Q: The target is a NUDIX domain-containing protein from Eubacteriales: MKEEIKEIIKPYKESYIREMRKNIGHDPLMTTACGVIIENSKGEILLQQRKDNGKWGLPGGAMEIGEKYIDAAKREVFEEVGIEVENLYLFGIYSGEDRIIVYPNNDICCVTSIIFKTTEYKGKILQETDETLRHIFFNRDTLPDEINEFDKRYIKDWKRNIAEIIIG

The starting binder is a nanobody: EVQLVESGGGLVQPGRSLTLSCAASGFFSSTYYMGWYRQAPGKQRELVAAIYYDETDYADSVKGRFTISRDNAKNSIYLQMNSLRPEDTALYYCAAIRSRSPDYNWGQGTQVTVSS

Where do they meet?

A: The site includes the target's stretch from I101 to D107, nonpolar residues such as I17, A62 and V111, and charged ones such as R18, R50, D52 and K55. Numbering is sequential along each chain, without an antibody scheme. Every structure here is a model of target and binder together, and every outcome is predicted rather than measured.

Q: What does the substitution Y53R do in the binder's CDR2?

A: It is predicted to be very harmful. Y53 hydrogen-bonds to target S15 and rests against target R18, whereas the arginine candidate cannot be placed reliably. A second positive charge beside R18 may be part of the problem.

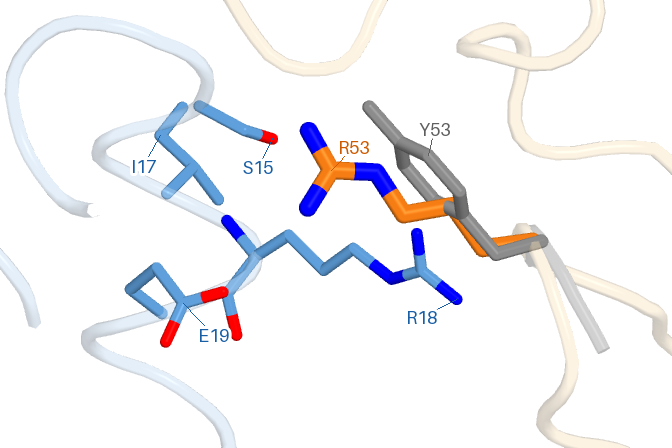
Y53R is overlaid on the earlier pose near target S15 and R18, with the old side chain gray, the new one orange and target residues blue. These views use one predicted model apiece and draw its polar contacts as dashes; the text follows the consensus of the predictions, so the two can differ.

Q: What about Y104D in CDR3?

A: This is also predicted to be severely harmful relative to the start. Binder Y104 hydrogen-bonds to the backbone of target V102 and lies against target P104. Aspartate probably lacks the reach and surface to do either, and no dependable complex emerges.

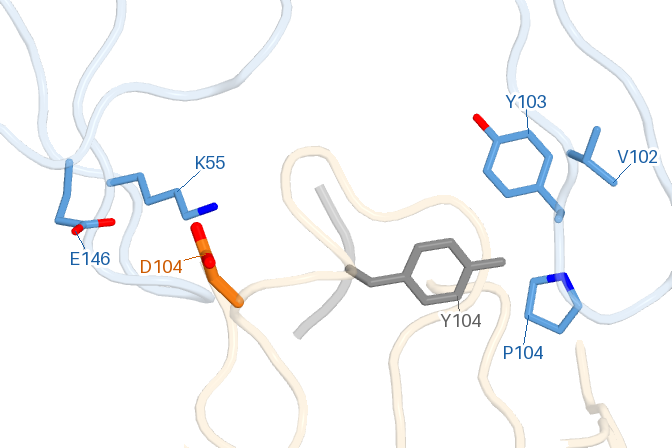
Y104D is overlaid on the earlier pose beside target V102, Y103 and P104.

Q: And Y33I in CDR1?

A: The prediction is strongly harmful. Y33 lies along target Y103, P104, N105 and D107, hydrogen-bonding to D107. Isoleucine has neither the flat ring nor the hydroxyl, which may be why the binder's placement becomes uncertain.

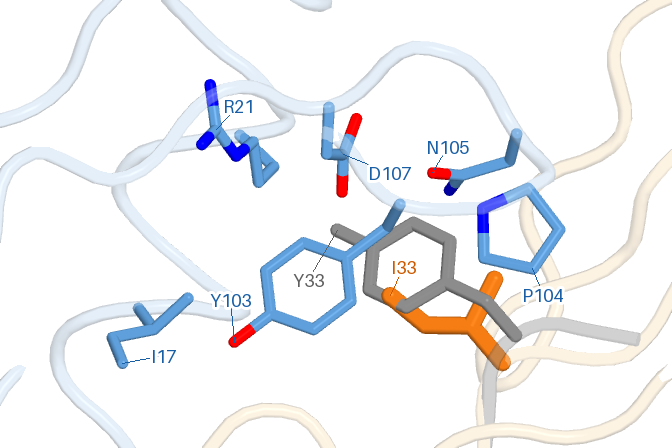
Y33I is shown with target Y103, P104, N105 and D107.

Q: How does Y52F in CDR2 fare?

A: It is predicted to be harmless, ranking about level with the start, which stays the running best. Y52 only grazes target I17, R18, N105 and D107, while phenylalanine settles against I17. The hydroxyl appears dispensable.

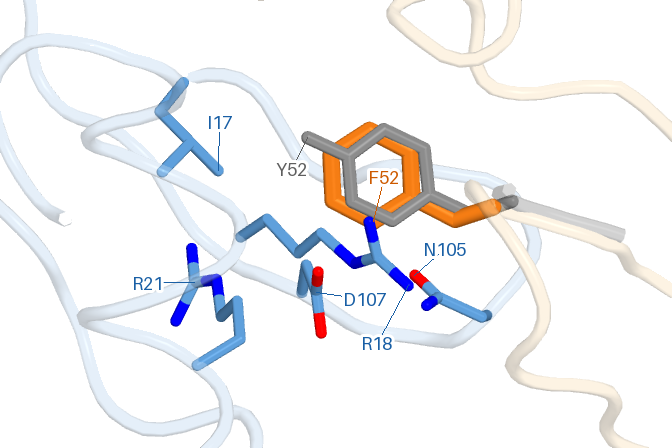
Y52F appears among target I17, R18, N105 and D107.

Q: What happens with P102V in CDR3?

A: That candidate is predicted to be very harmful. P102 nestles against target I101, E149 and F150, but valine yields no trustworthy arrangement. Both are nonpolar, so proline's ring shape or its restraint on the backbone is probably what matters.

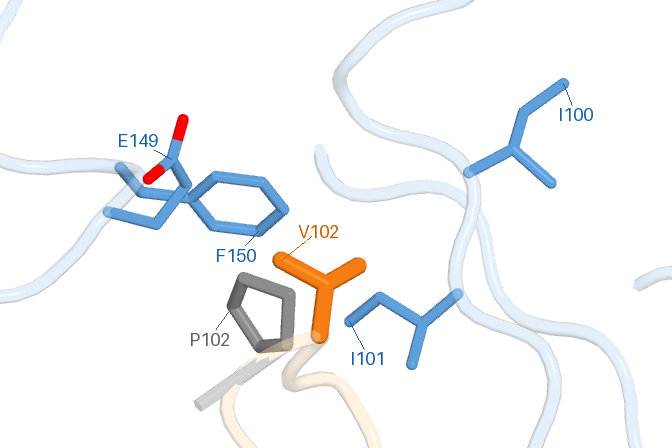
P102V is overlaid on the earlier pose near target I101, E149 and F150.

Q: Back at binder position 52, what does Y52L do?

A: Leucine is predicted to be highly harmful, leaving the binding mode unresolved. The light contacts of Y52 do not explain so large a loss. Since phenylalanine is tolerated, an aromatic ring may help support the loop's shape.

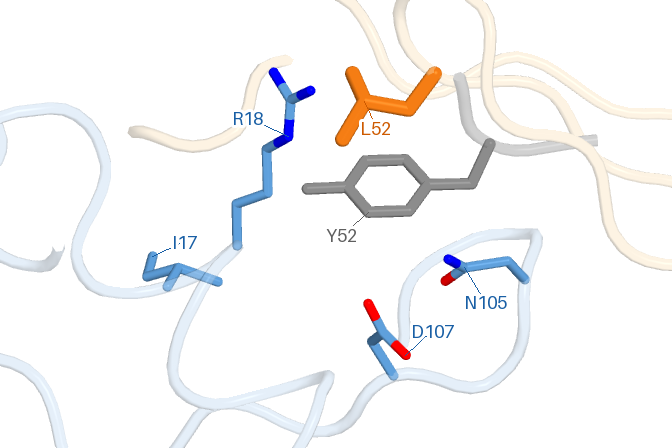
Y52L is shown beside target I17, R18, N105 and D107.

Q: And Y53T, next door?

A: It is predicted to be very harmful. Threonine keeps a hydroxyl but is probably too short to reproduce tyrosine's contacts with target S15 and R18, and the complex becomes uncertain. With both neutral threonine and charged arginine faring badly, loss of the ring is a likelier shared cause than charge.

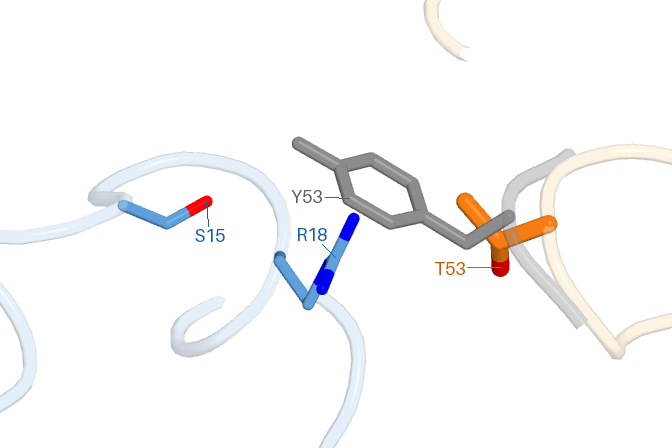
Y53T appears with target S15 and R18.

Q: What about N105Y in the binder's CDR3?

A: A strongly harmful effect is predicted. Binder N105 hydrogen-bonds to the backbone of target D52. Tyrosine gives no reliable fit, perhaps because its bulk cannot be accommodated where the small amide sits.

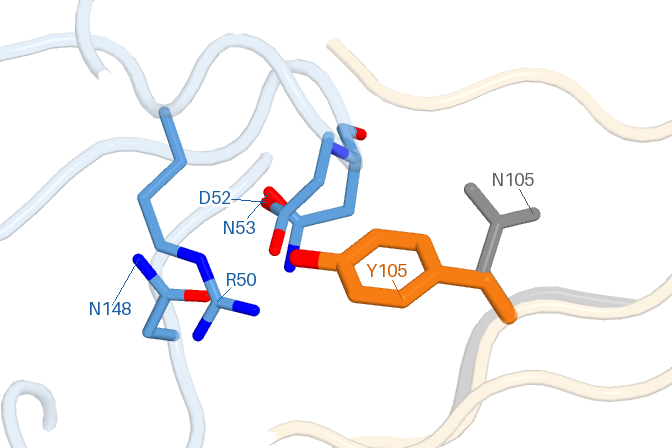
Binder N105Y is overlaid on the earlier pose near target R50, D52 and N53.

Q: How does Y32D in CDR1 compare with the start?

A: It is predicted to be severely harmful. Y32 leans on target D52 and hydrogen-bonds to it. Aspartate removes the ring and could repel that acidic partner, and the model settles on no clear placement.

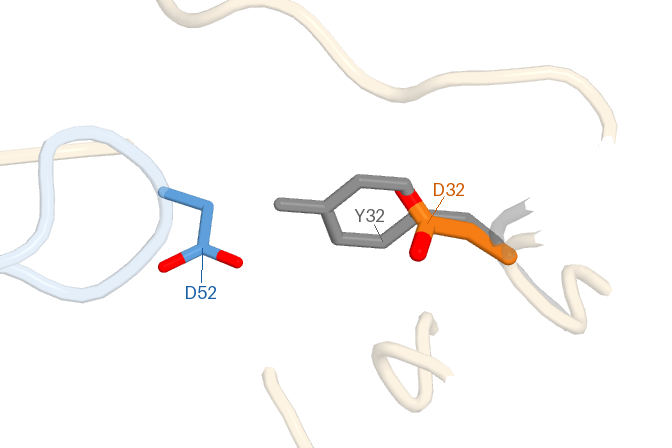
Y32D is overlaid on the earlier pose beside target D52.

Q: What does Y33V do?

A: Valine is predicted to be very harmful, again without a dependable complex. Like isoleucine, it presumably cannot replace tyrosine's broad contact with target Y103 to N105 or its hydrogen bond to target D107. Being hydrophobic seems insufficient here.

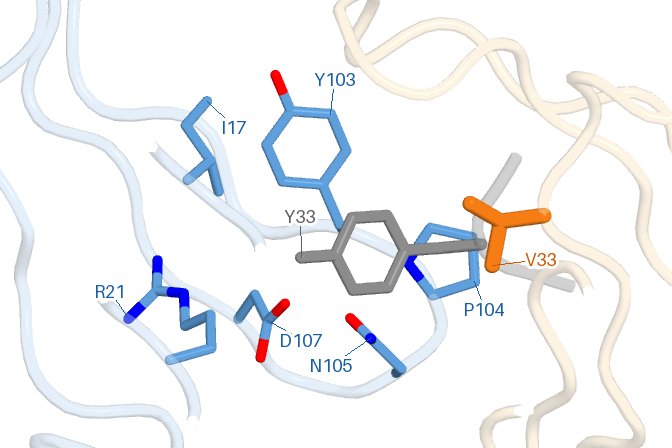
Y33V is shown with target Y103, P104, N105 and D107.

Q: And Y32K?

A: This too is predicted to be highly harmful, so the start remains the running best. Lysine could in principle pair with target D52, yet no convincing arrangement results. Neither charge works at this position, suggesting that tyrosine's ring and hydroxyl suit D52 through their geometry.

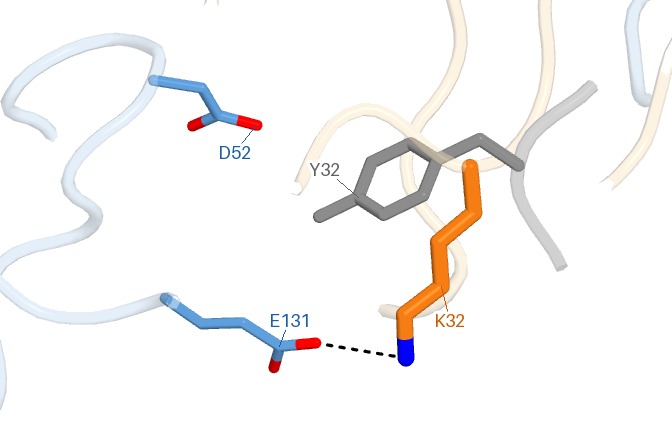
Y32K appears near target D52 and E131.

Q: What comes of S99P in CDR3?

A: It is predicted to be helpful and becomes the running best. Serine and proline both merely brush target I17 and Y103, so these contacts do not explain the gain. Proline restricts the backbone and may hold CDR3 in a suitable shape.

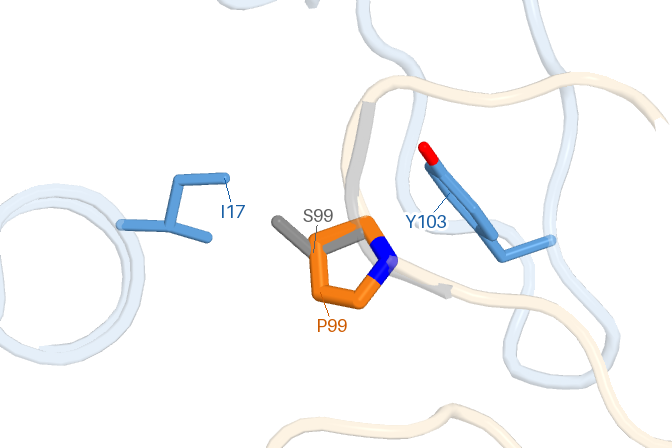
S99P is shown beside target I17 and Y103.

Q: With S99P carried forward, how does Y53R fare?

A: It is still predicted to be very harmful. In the running best, Y53 rests on target R18 without the hydrogen bond to target S15, yet arginine again leaves the placement uncertain. That points to the ring's contact with R18 as the more important feature.

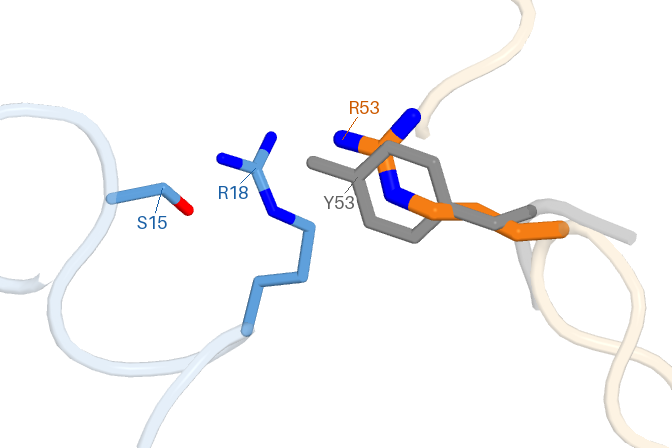
Y53R appears with target S15 and R18.

Q: What about D103Q in CDR3?

A: The substitution is predicted to be strongly harmful. D103 forms a salt bridge with target K55, touches target N148 and E149, and hydrogen-bonds to the E149 backbone. Glutamine would relieve the like-charge proximity to E149, but it gives no reliable complex. Losing the salt bridge plausibly outweighs that relief.

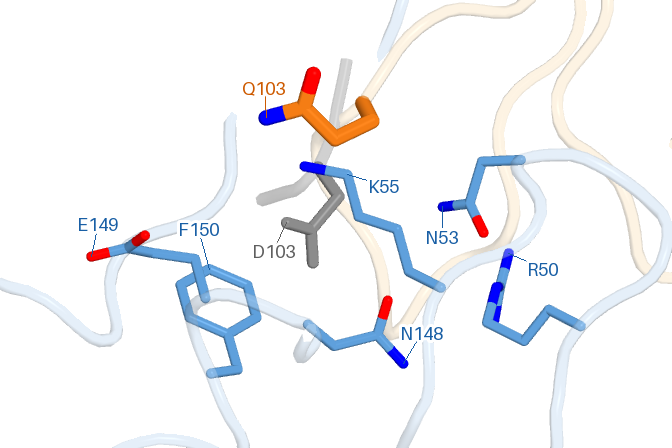
D103Q is shown among target K55, N148 and E149.

Q: And R98W in the same loop?

A: Tryptophan is predicted to be very harmful. R98 lies against target R50, despite their shared charge, and makes a salt bridge with target D52. A bulky neutral ring cannot keep that pairing, which may explain why no clear binding mode remains.

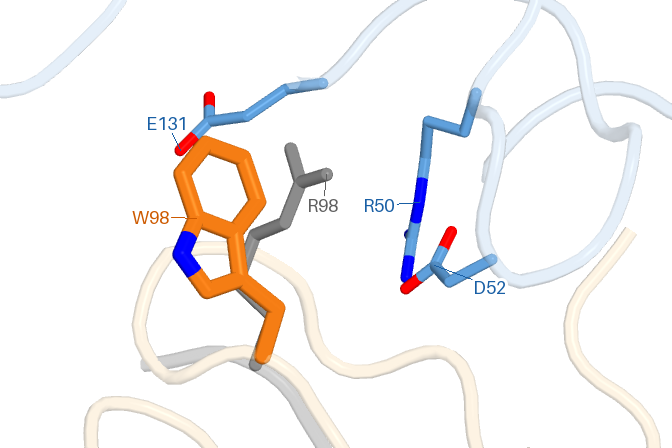
R98W appears beside target R50, D52 and E131.

Q: What does R100M, also in CDR3, do?

A: It is predicted to be helpful, and it joins S99P in the running best. Methionine keeps arginine's contacts with target I17, A62 and V111 and the backbone hydrogen bond to target Y103, while also reaching target T31, T32 and A33. This largely nonpolar patch probably prefers a flexible side chain with no charge to bury.

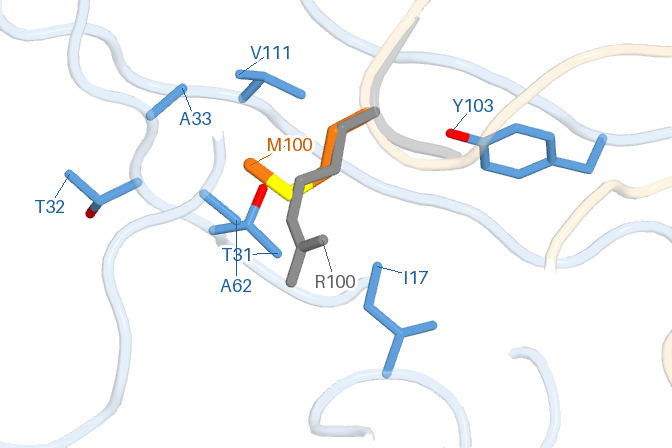
R100M is shown with target I17, T31, T32, A33, A62 and V111.

Q: How does E55D in CDR2 compare with that design?

A: The prediction is helpful, and the substitution is kept. E55 has no consistent target contact, whereas the shorter aspartate hydrogen-bonds to target N105, although it sits near the like-charged target D107.

Elsewhere, hydrogen bonds appear from binder D57 to target N106 and, through backbone atoms, from binder V2 to target K51 and binder R98 to target Y103. Binder F28 loses contact with target D52, as do binder Y37 and Y104 with target P104. The gain may therefore reflect a wider resettling as well as the local bond.

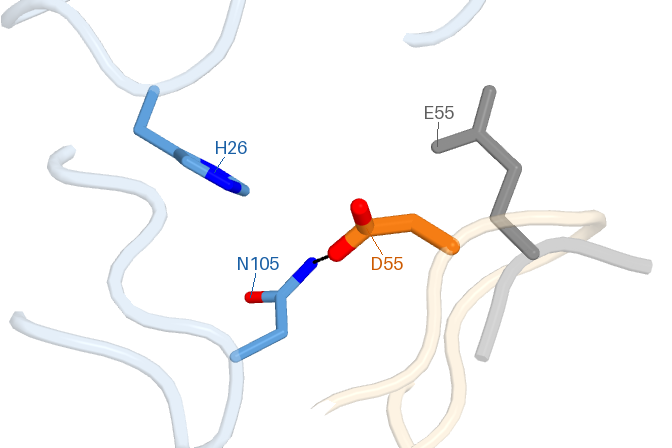
E55D appears near target H26 and N105.

Q: Which design is best overall?

A: The one carrying S99P, R100M and E55D. It is predicted to be far better than the start, and its interface is modeled with confidence.

Its sequence is: EVQLVESGGGLVQPGRSLTLSCAASGFFSSTYYMGWYRQAPGKQRELVAAIYYDDTDYADSVKGRFTISRDNAKNSIYLQMNSLRPEDTALYYCAAIRPMSPDYNWGQGTQVTVSS

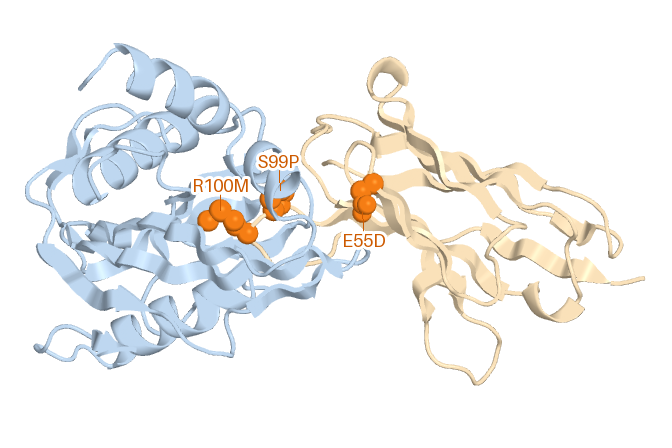
The whole final complex has the target in pale blue and the binder in pale orange, with the S99P, R100M and E55D side chains as orange spheres.

Q: What does this target want from a binder?

A: In CDR3, the predictions favor nonpolar methionine at 100 against target I17, A62 and V111, along with prolines at 99 and 102. They favor charge where it has a partner: binder R98 with target D52, and binder D103 with target K55.

In CDR1 and CDR2, they favor tyrosines at 32, 33 and 53, facing target D52, the Y103 to D107 stretch and R18 respectively. Binder position 52 suits an aromatic ring, and 55 suits a short aspartate that can bond to target N105.

They disfavor trading those rings for branched or charged side chains, replacing binder P102 with valine, or removing either CDR3 salt bridge. The binder substitutions Y104D and N105Y are also worth avoiding, though that evidence comes from the starting design, and neither position is a prominent contact in the final model.